Q: The target is a polymerase nucleotidyl transferase domain-containing protein from Thermoprotei: MSWEYLKRKWEERKEILKNARQYVKLIKEICVKKIDPDCRVILFGSIARGNYRIDSDIDVLIITDKAKSVWDKANIEVIIERELNIGDPFEFHIVNKNEYENWYKKFIDIYEEF

The starting binder is an antibody Fv: VH: QVQLQESGPGLVKPSETLSLTCTVSGFNRKVDSIHWVRQAPGKGLEWLGVIDGDGSTTYNTPFTSRLTISVDTSKNQFSLKLSSVTAADTAVYYCARLELGAFAHWGQGTLVTVSS VL: EIVLTQSPDFQSVTPKEKVTITCRASQSVLRLLHWYQQKPDQSPKLLIKHANILDSGIPSRFSGSGSGTDFTLTINSLEAEDAATYYCQQNNNYPWTFGQGTKLEIK

Modelled complex:
């Protein structure tokens, strides 16, 4: 693994982090058109707070009642990742409405809904 | 099935305003946007700008003072106005819609000739 | 503004041969690079999105590769109907830009 390869990966990651909102808009489109027309997509974490670092994740919360089981959540993530050819640094949090209301809503303070 | 159709006058005099309409079916206001792209005869494609479902616009830099893109949501009609036209604005004008981040849907295009 | 430079500008090609078209971006566009085919008097047609994802209904002889600044469109066994102009396009940064185009003709 060459130094040039590692540098290119770092620059690619940096550009993805800088353009996170453009990707989240595309993620919202996929969710609405291919998963659930009533889905909600929320950007939170260090990107939304504006204090991210090169090693930060892009935390994306996806709220949909199609997320009934662990298998449903995994499939939703695969659909998104394949449609956009993405992976790192995205961290997907896929939940149903009850999980959002009872858990995530309490812990998310700074966010941007798409 | 998504359909886009451009319409407007084929001839515009120099210094006047070029005005086009794009009629779109199957538009989803939550996530869709309409883009305008033009192509001068024998030349490449040039992105002009975009309007999304909430009416927000972004224009290509050379056009920021002359270009207006707007929407009439009651008719699913999108408008392009380009003021102070010259012969350099002679082109086929397309409206296009993104599908998952790429231009999968294009109108058939309309030629606008700027001539005195 | 991100400039996309295609190579070659023009190529006369023999049917069933492999054709390679390149697109170089002046700065990284990640994988937000798409390829279009345009035949005379027709609207552009999406071929490949996000560098390497073939659009629905596009023949498998078309493929794409690359990320960052260097991208390639490949037609593995050229068909007569593939005579057209090909464009790359980026939407990583505003303004969105197209390459200057590559015209393929049949010998």

How does it sit?

A: The structures are predictions, and every binding outcome is computed from them rather than measured. Numbering runs sequentially along the heavy (HC) and light (LC) chains.

The site is mostly helical. HC Val31 and Leu100 rest against the target's stretch from Lys28 to Lys34, HC Asp32 and Glu99 form salt bridges with target Lys33, and HC Lys30 reaches the adjoining loop. LC Leu30 and Leu32 meet target Tyr23, while LC Arg31, His50 and Asn52 gather around target Leu84 and Asn85.

Q: Is HC Leu100 to Asn an upgrade?

A: No, a large predicted downgrade. In CDR-H3, leucine lies against target Glu29, Ile30 and Lys34, and its backbone hydrogen-bonds to Glu29. The mutant has no reliable pose, but a polar amide probably replaces that greasy surface poorly.

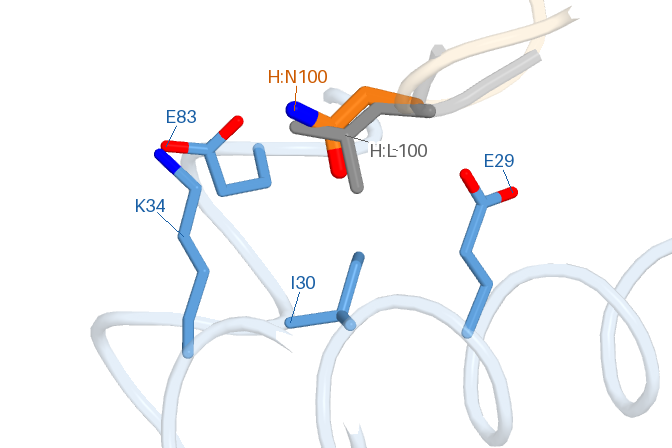
HC Leu100 to Asn on the earlier pose, with the old side chain gray, the new one orange, and target Glu29, Ile30, Lys34 and Glu83 blue. Only one of the repeated predictions is pictured each time, with dashes for its possible hydrogen bonds; the discussion ignores those that don't recur across predictions.

Q: Does HC Val31 to Asn weaken or strengthen binding?

A: It sharply weakens predicted binding. This CDR-H1 valine nestles against target Lys28, Glu29 and Val32. The mutant's placement is uncertain; asparagine may be too polar for Val32 and the carbon stems of its charged neighbors.

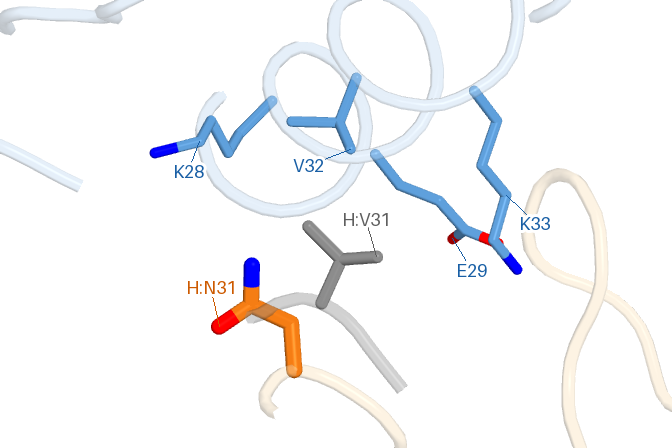
HC Val31 to Asn on the earlier pose, beside target Lys28, Glu29, Val32 and Lys33.

Q: Is the HC Asp32 to Gln mutant a weaker or stronger partner?

A: Much weaker, by prediction, with no dependable pose. The CDR-H1 aspartate pairs with target Lys33 while sitting near the like-charged Glu29. Losing the salt bridge plausibly costs more than easing the repulsion returns.

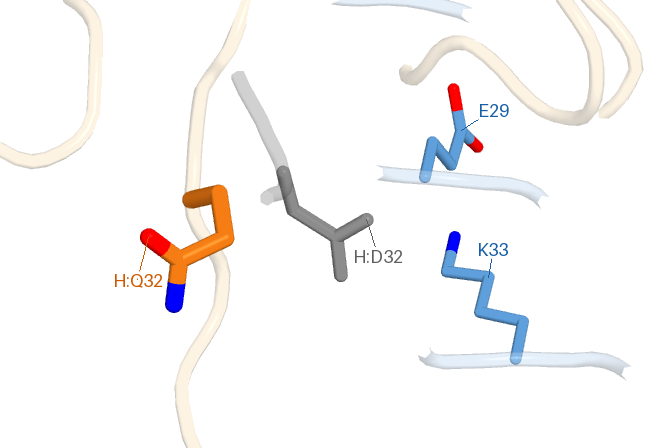
HC Asp32 to Gln on the earlier pose, beside target Glu29 and Lys33.

Q: Is HC Gly101 to Ile expected to keep, gain or lose binding?

A: It is expected to lose a great deal. This CDR-H3 glycine only grazes target Leu26 and Glu29. The mutant cannot be placed confidently, and there may be little room for a side chain.

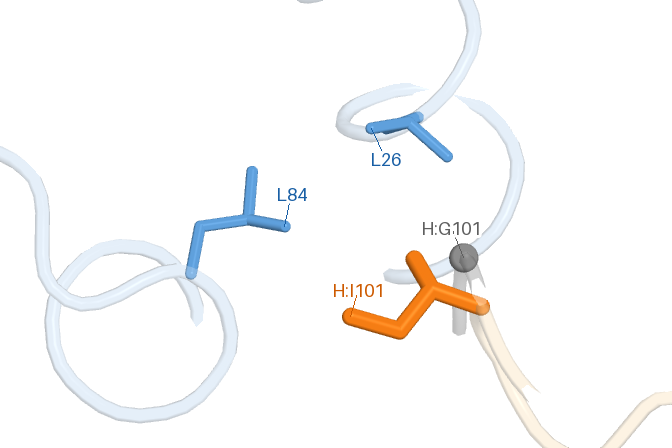
HC Gly101 to Ile, with target Leu26 and Leu84.

Q: Does HC Val31 to Gln tend to improve or spoil binding?

A: It spoils modelled binding badly, leaving the pose unresolved. Glutamine reaches farther than asparagine, but seemingly neither amide reproduces valine's compact fit against target Lys28, Glu29 and Val32.

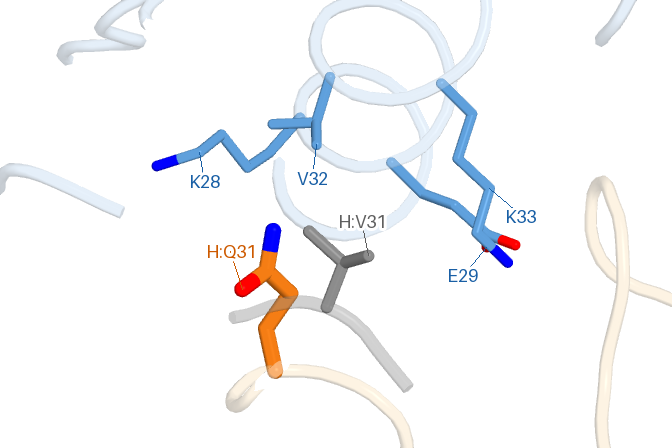
HC Val31 to Gln on the earlier pose, near target Lys28, Glu29, Val32 and Lys33.

Q: Relative to the running best, would LC Leu32 to Tyr raise or lower binding?

A: Lower it steeply, the prediction says. This CDR-L1 leucine leans on target Tyr23. No trustworthy pose shows what tyrosine does instead, though its polar hydroxyl might be hard to accommodate.

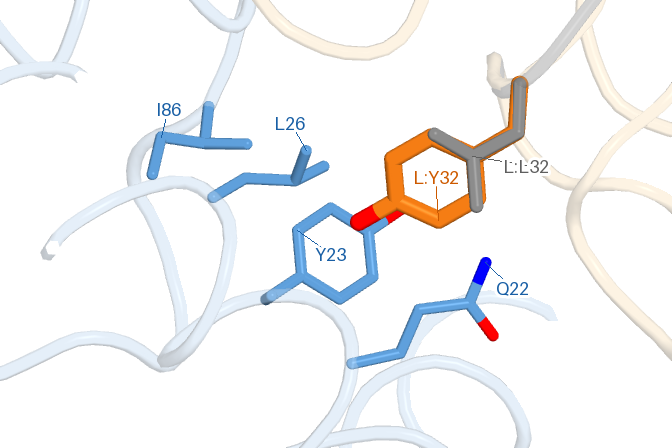
LC Leu32 to Tyr on the earlier pose, near target Gln22, Tyr23, Leu26 and Ile86.

Q: Is HC Val31 to Trp an upgrade?

A: No, a severe computed downgrade, without a settled pose. Tryptophan is hydrophobic but probably too bulky for valine's place against target Lys28, Glu29 and Val32. Together with the amides, it suggests that size and polarity both matter.

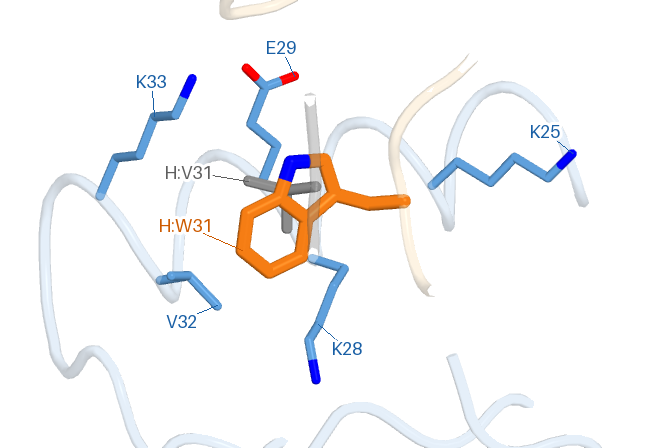
HC Val31 to Trp, with target Lys25, Lys28, Glu29, Val32 and Lys33.

Q: Does HC Gly101 to Met weaken or strengthen binding?

A: It weakens predicted binding, though less than isoleucine does. The pose is again uncertain. Where glycine skims target Leu26 and Glu29, a flexible side chain may be less disruptive than a branched one, yet still crowd the loop.

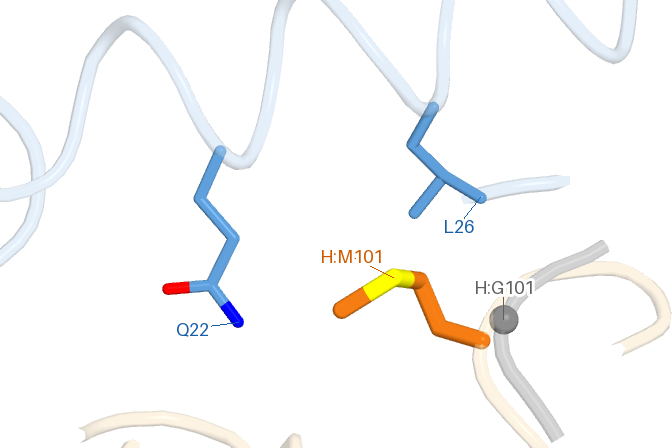
HC Gly101 to Met, with target Gln22 and Leu26.

Q: Does HC Lys30 to Asn make a weaker or stronger partner?

A: Weaker, it appears from the prediction. The CDR-H1 lysine hydrogen-bonds to the backbone of target Pro37. Asparagine may be too short to reach, although there is no firm pose to check.

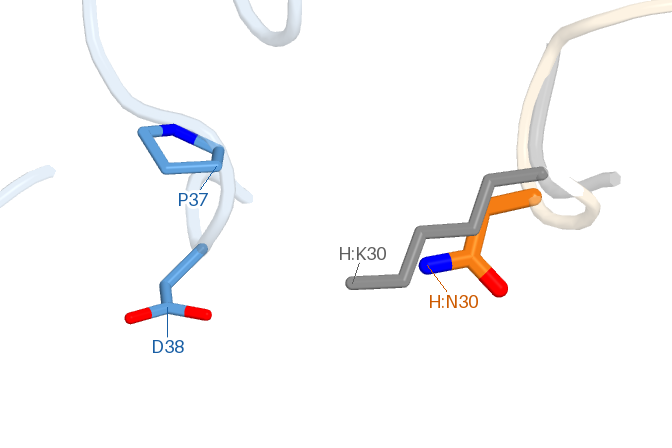
HC Lys30 to Asn, with target Pro37 and Asp38.

Q: Should LC Asn52 to Thr keep, gain or lose binding?

A: It is predicted to keep it. Both small polar residues hydrogen-bond from CDR-L2 to target Asn85, which probably explains the tie. The starting design remains the running best.

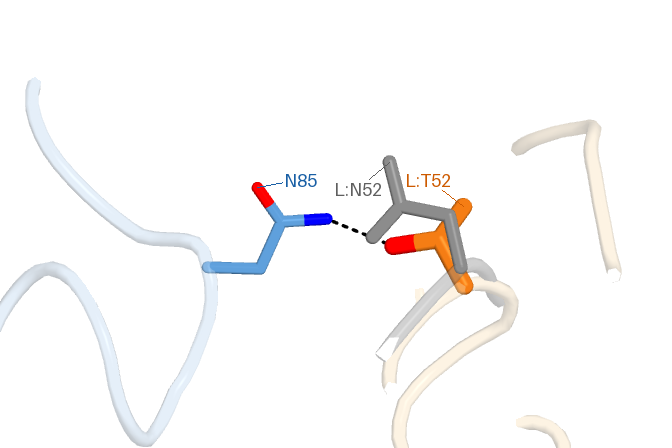
LC Asn52 to Thr, with target Asn85.

Q: Does HC Leu98 to Thr improve or spoil binding?

A: It greatly improves predicted binding, and this mutant becomes the running best. Either residue only brushes target Glu29 and Lys33, so direct contacts don't explain it. Elsewhere, HC Val31 gains packing against target Lys33 and HC Leu100 against target Leu26 and Leu84, while LC Arg31 leaves target Asn85. The smaller threonine may let CDR-H3 settle more snugly.

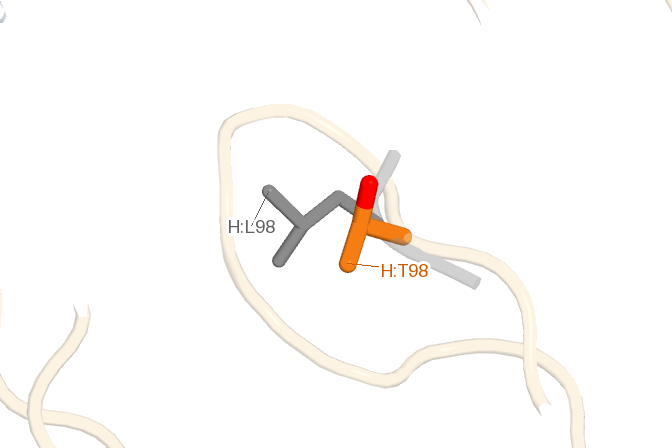
HC Leu98 to Thr, with no target residue close enough to draw.

Q: Against that running best, would HC Leu100 to His raise or lower binding?

A: Lower it heavily, by prediction. Leucine now touches target Leu26, Glu29, Ile30 and Leu84, a largely hydrophobic patch. Histidine yields no convincing pose and, like asparagine, is probably too polar.

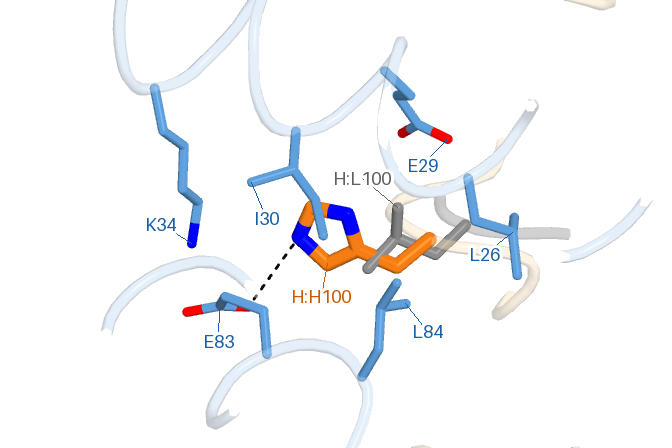
HC Leu100 to His, with target residues including Leu26, Glu29, Ile30 and Leu84.

Q: Is HC Lys30 to Asp an upgrade?

A: No, a predicted downgrade. In the running best, lysine bonds to the target's Pro37 backbone and forms a salt bridge with Asp38. Aspartate holds no lasting contact, and HC Val31 loses target Lys33. As with asparagine, lost reach and positive charge are the likely causes.

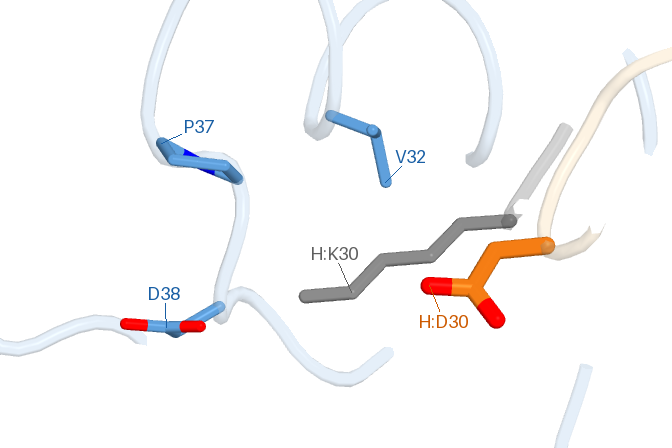
HC Lys30 to Asp, with target Val32, Pro37 and Asp38.

Q: Does LC Ser28 to Asn weaken or strengthen binding?

A: Neither; computed binding is steady. Both residues rest against target Glu15 from CDR-L1, so the amide seems to add little. Serine stays.

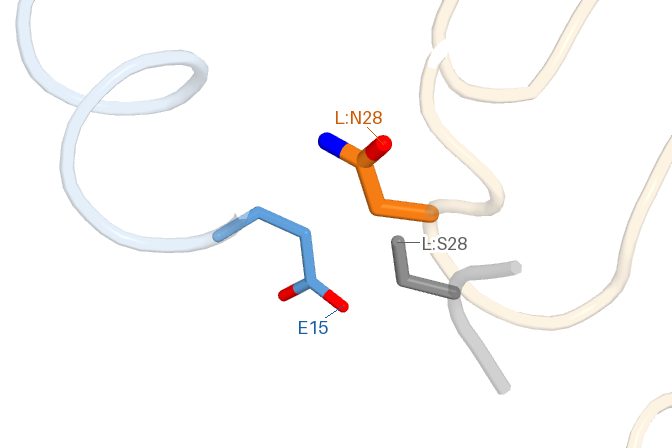
LC Ser28 to Asn, with target Glu15.

Q: Is the LC Asn92 to Phe mutant a weaker or stronger partner?

A: Stronger, as modelled, and the change is carried forward. This CDR-L3 position keeps its backbone hydrogen bond to target Gln22, adds one to Tyr23, and now presses against Glu15 and Ile16.

The pose shifts too. HC Asp52 gains a salt bridge with target Lys25, and LC Ser28 touches target Arg8 and hydrogen-bonds to Glu12, while HC Val31 and Leu100 give up their recently gained contacts. The benefit may come from both the ring's larger surface and the repositioning.

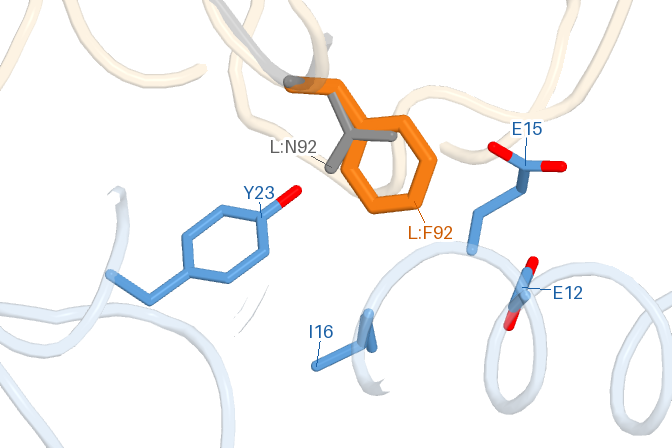
LC Asn92 to Phe, with the old binder laid onto the new pose beside target Glu12, Glu15, Ile16 and Tyr23.

Q: With HC Arg97 to Ser and HC Glu99 to Tyr together, is binding kept, gained or lost?

A: A gain is predicted, and both CDR-H3 changes join the running best. Arginine puts a positive charge near target Lys33, whereas serine makes no persistent contact. HC Glu99 by now only skims target Glu29; tyrosine lies against target Glu29, Lys33, Lys34 and Glu83, hydrogen-bonding to the last.

The pose moves again, restoring those HC Val31 and Leu100 contacts and taking LC Ser28 off target Arg8 and Glu12. Less repulsion and more packing could both help, but neither change can be credited alone.

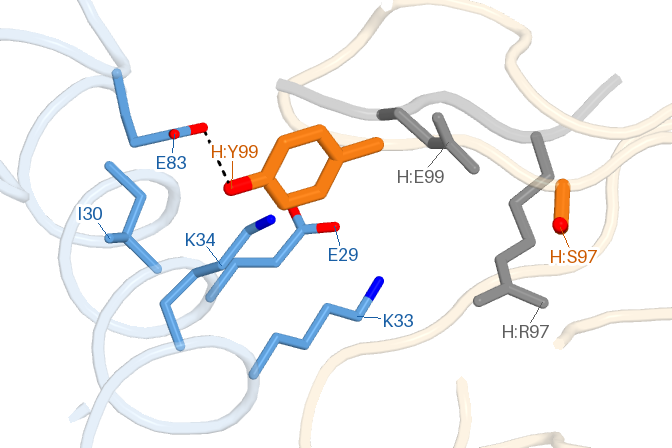
HC Arg97 to Ser and HC Glu99 to Tyr, with target Glu29, Ile30, Lys33, Lys34 and Glu83.

Q: Would LC Leu32 to Phe raise or lower binding from there?

A: It is expected to raise it, and the change is kept. Leucine at this stage makes only glancing contact with target Gln22, Tyr23 and Leu26, while phenylalanine sits against all three. LC Leu30 trades target Ile16 and Tyr23 for Asn19, LC Ile53 picks up target Asn85, and LC Arg31 is no longer near the like-charged target Lys9.

The ring seems to fill a gap. Tyrosine's earlier loss might reflect its hydroxyl, but that mutant also lacks the intervening changes.

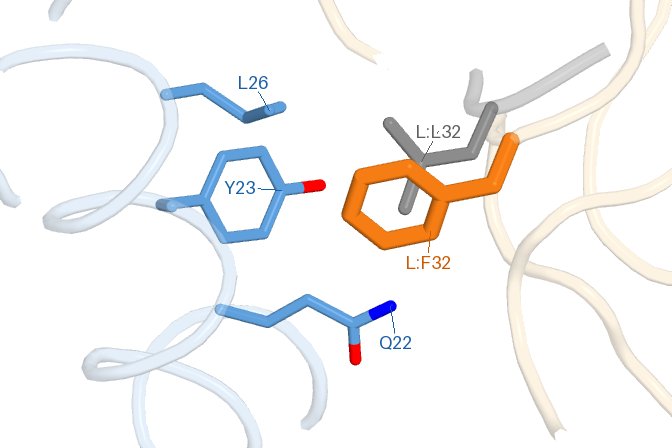
LC Leu32 to Phe, with target Gln22, Tyr23 and Leu26.

Q: Which design ranks best overall?

A: The one combining HC Ser97, Thr98 and Tyr99 with LC Phe32 and Phe92: VH: QVQLQESGPGLVKPSETLSLTCTVSGFNRKVDSIHWVRQAPGKGLEWLGVIDGDGSTTYNTPFTSRLTISVDTSKNQFSLKLSSVTAADTAVYYCASTYLGAFAHWGQGTLVTVSS VL: EIVLTQSPDFQSVTPKEKVTITCRASQSVLRFLHWYQQKPDQSPKLLIKHANILDSGIPSRFSGSGSGTDFTLTINSLEAEDAATYYCQQNFNYPWTFGQGTKLEIK

Its predicted binding is far better than the starting design's, and its interface is modelled with confidence.

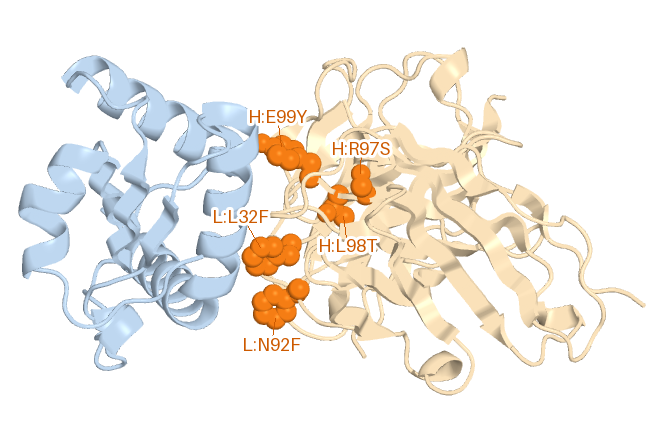
The final complex, with the target pale blue, the binder pale orange and side chains that differ from the start as orange spheres.

Q: What does this target want from a binder?

A: The predictions favor hydrophobic packing along the target's helix, with complementary charges alongside. That means compact HC Val31 against target Val32, aliphatic HC Leu100 against target Leu26 and Ile30, acidic HC Asp32 for target Lys33, and long, positive HC Lys30 for target Pro37 and Asp38.

They also favor aromatic rings: LC Phe32 against target Gln22, Tyr23 and Leu26, LC Phe92 against target Asn19 and Gln22, and HC Tyr99, accompanied by HC Ser97, bonding to target Glu83. Threonine is preferred to leucine at HC 98, while LC 28 and 52 tolerate the small polar swaps tried.

They argue against polar replacements for HC Val31 or Leu100, bulk at HC Val31 or Gly101, losing the charge of HC Lys30 or Asp32, and, at least in the starting design, tyrosine at LC 32.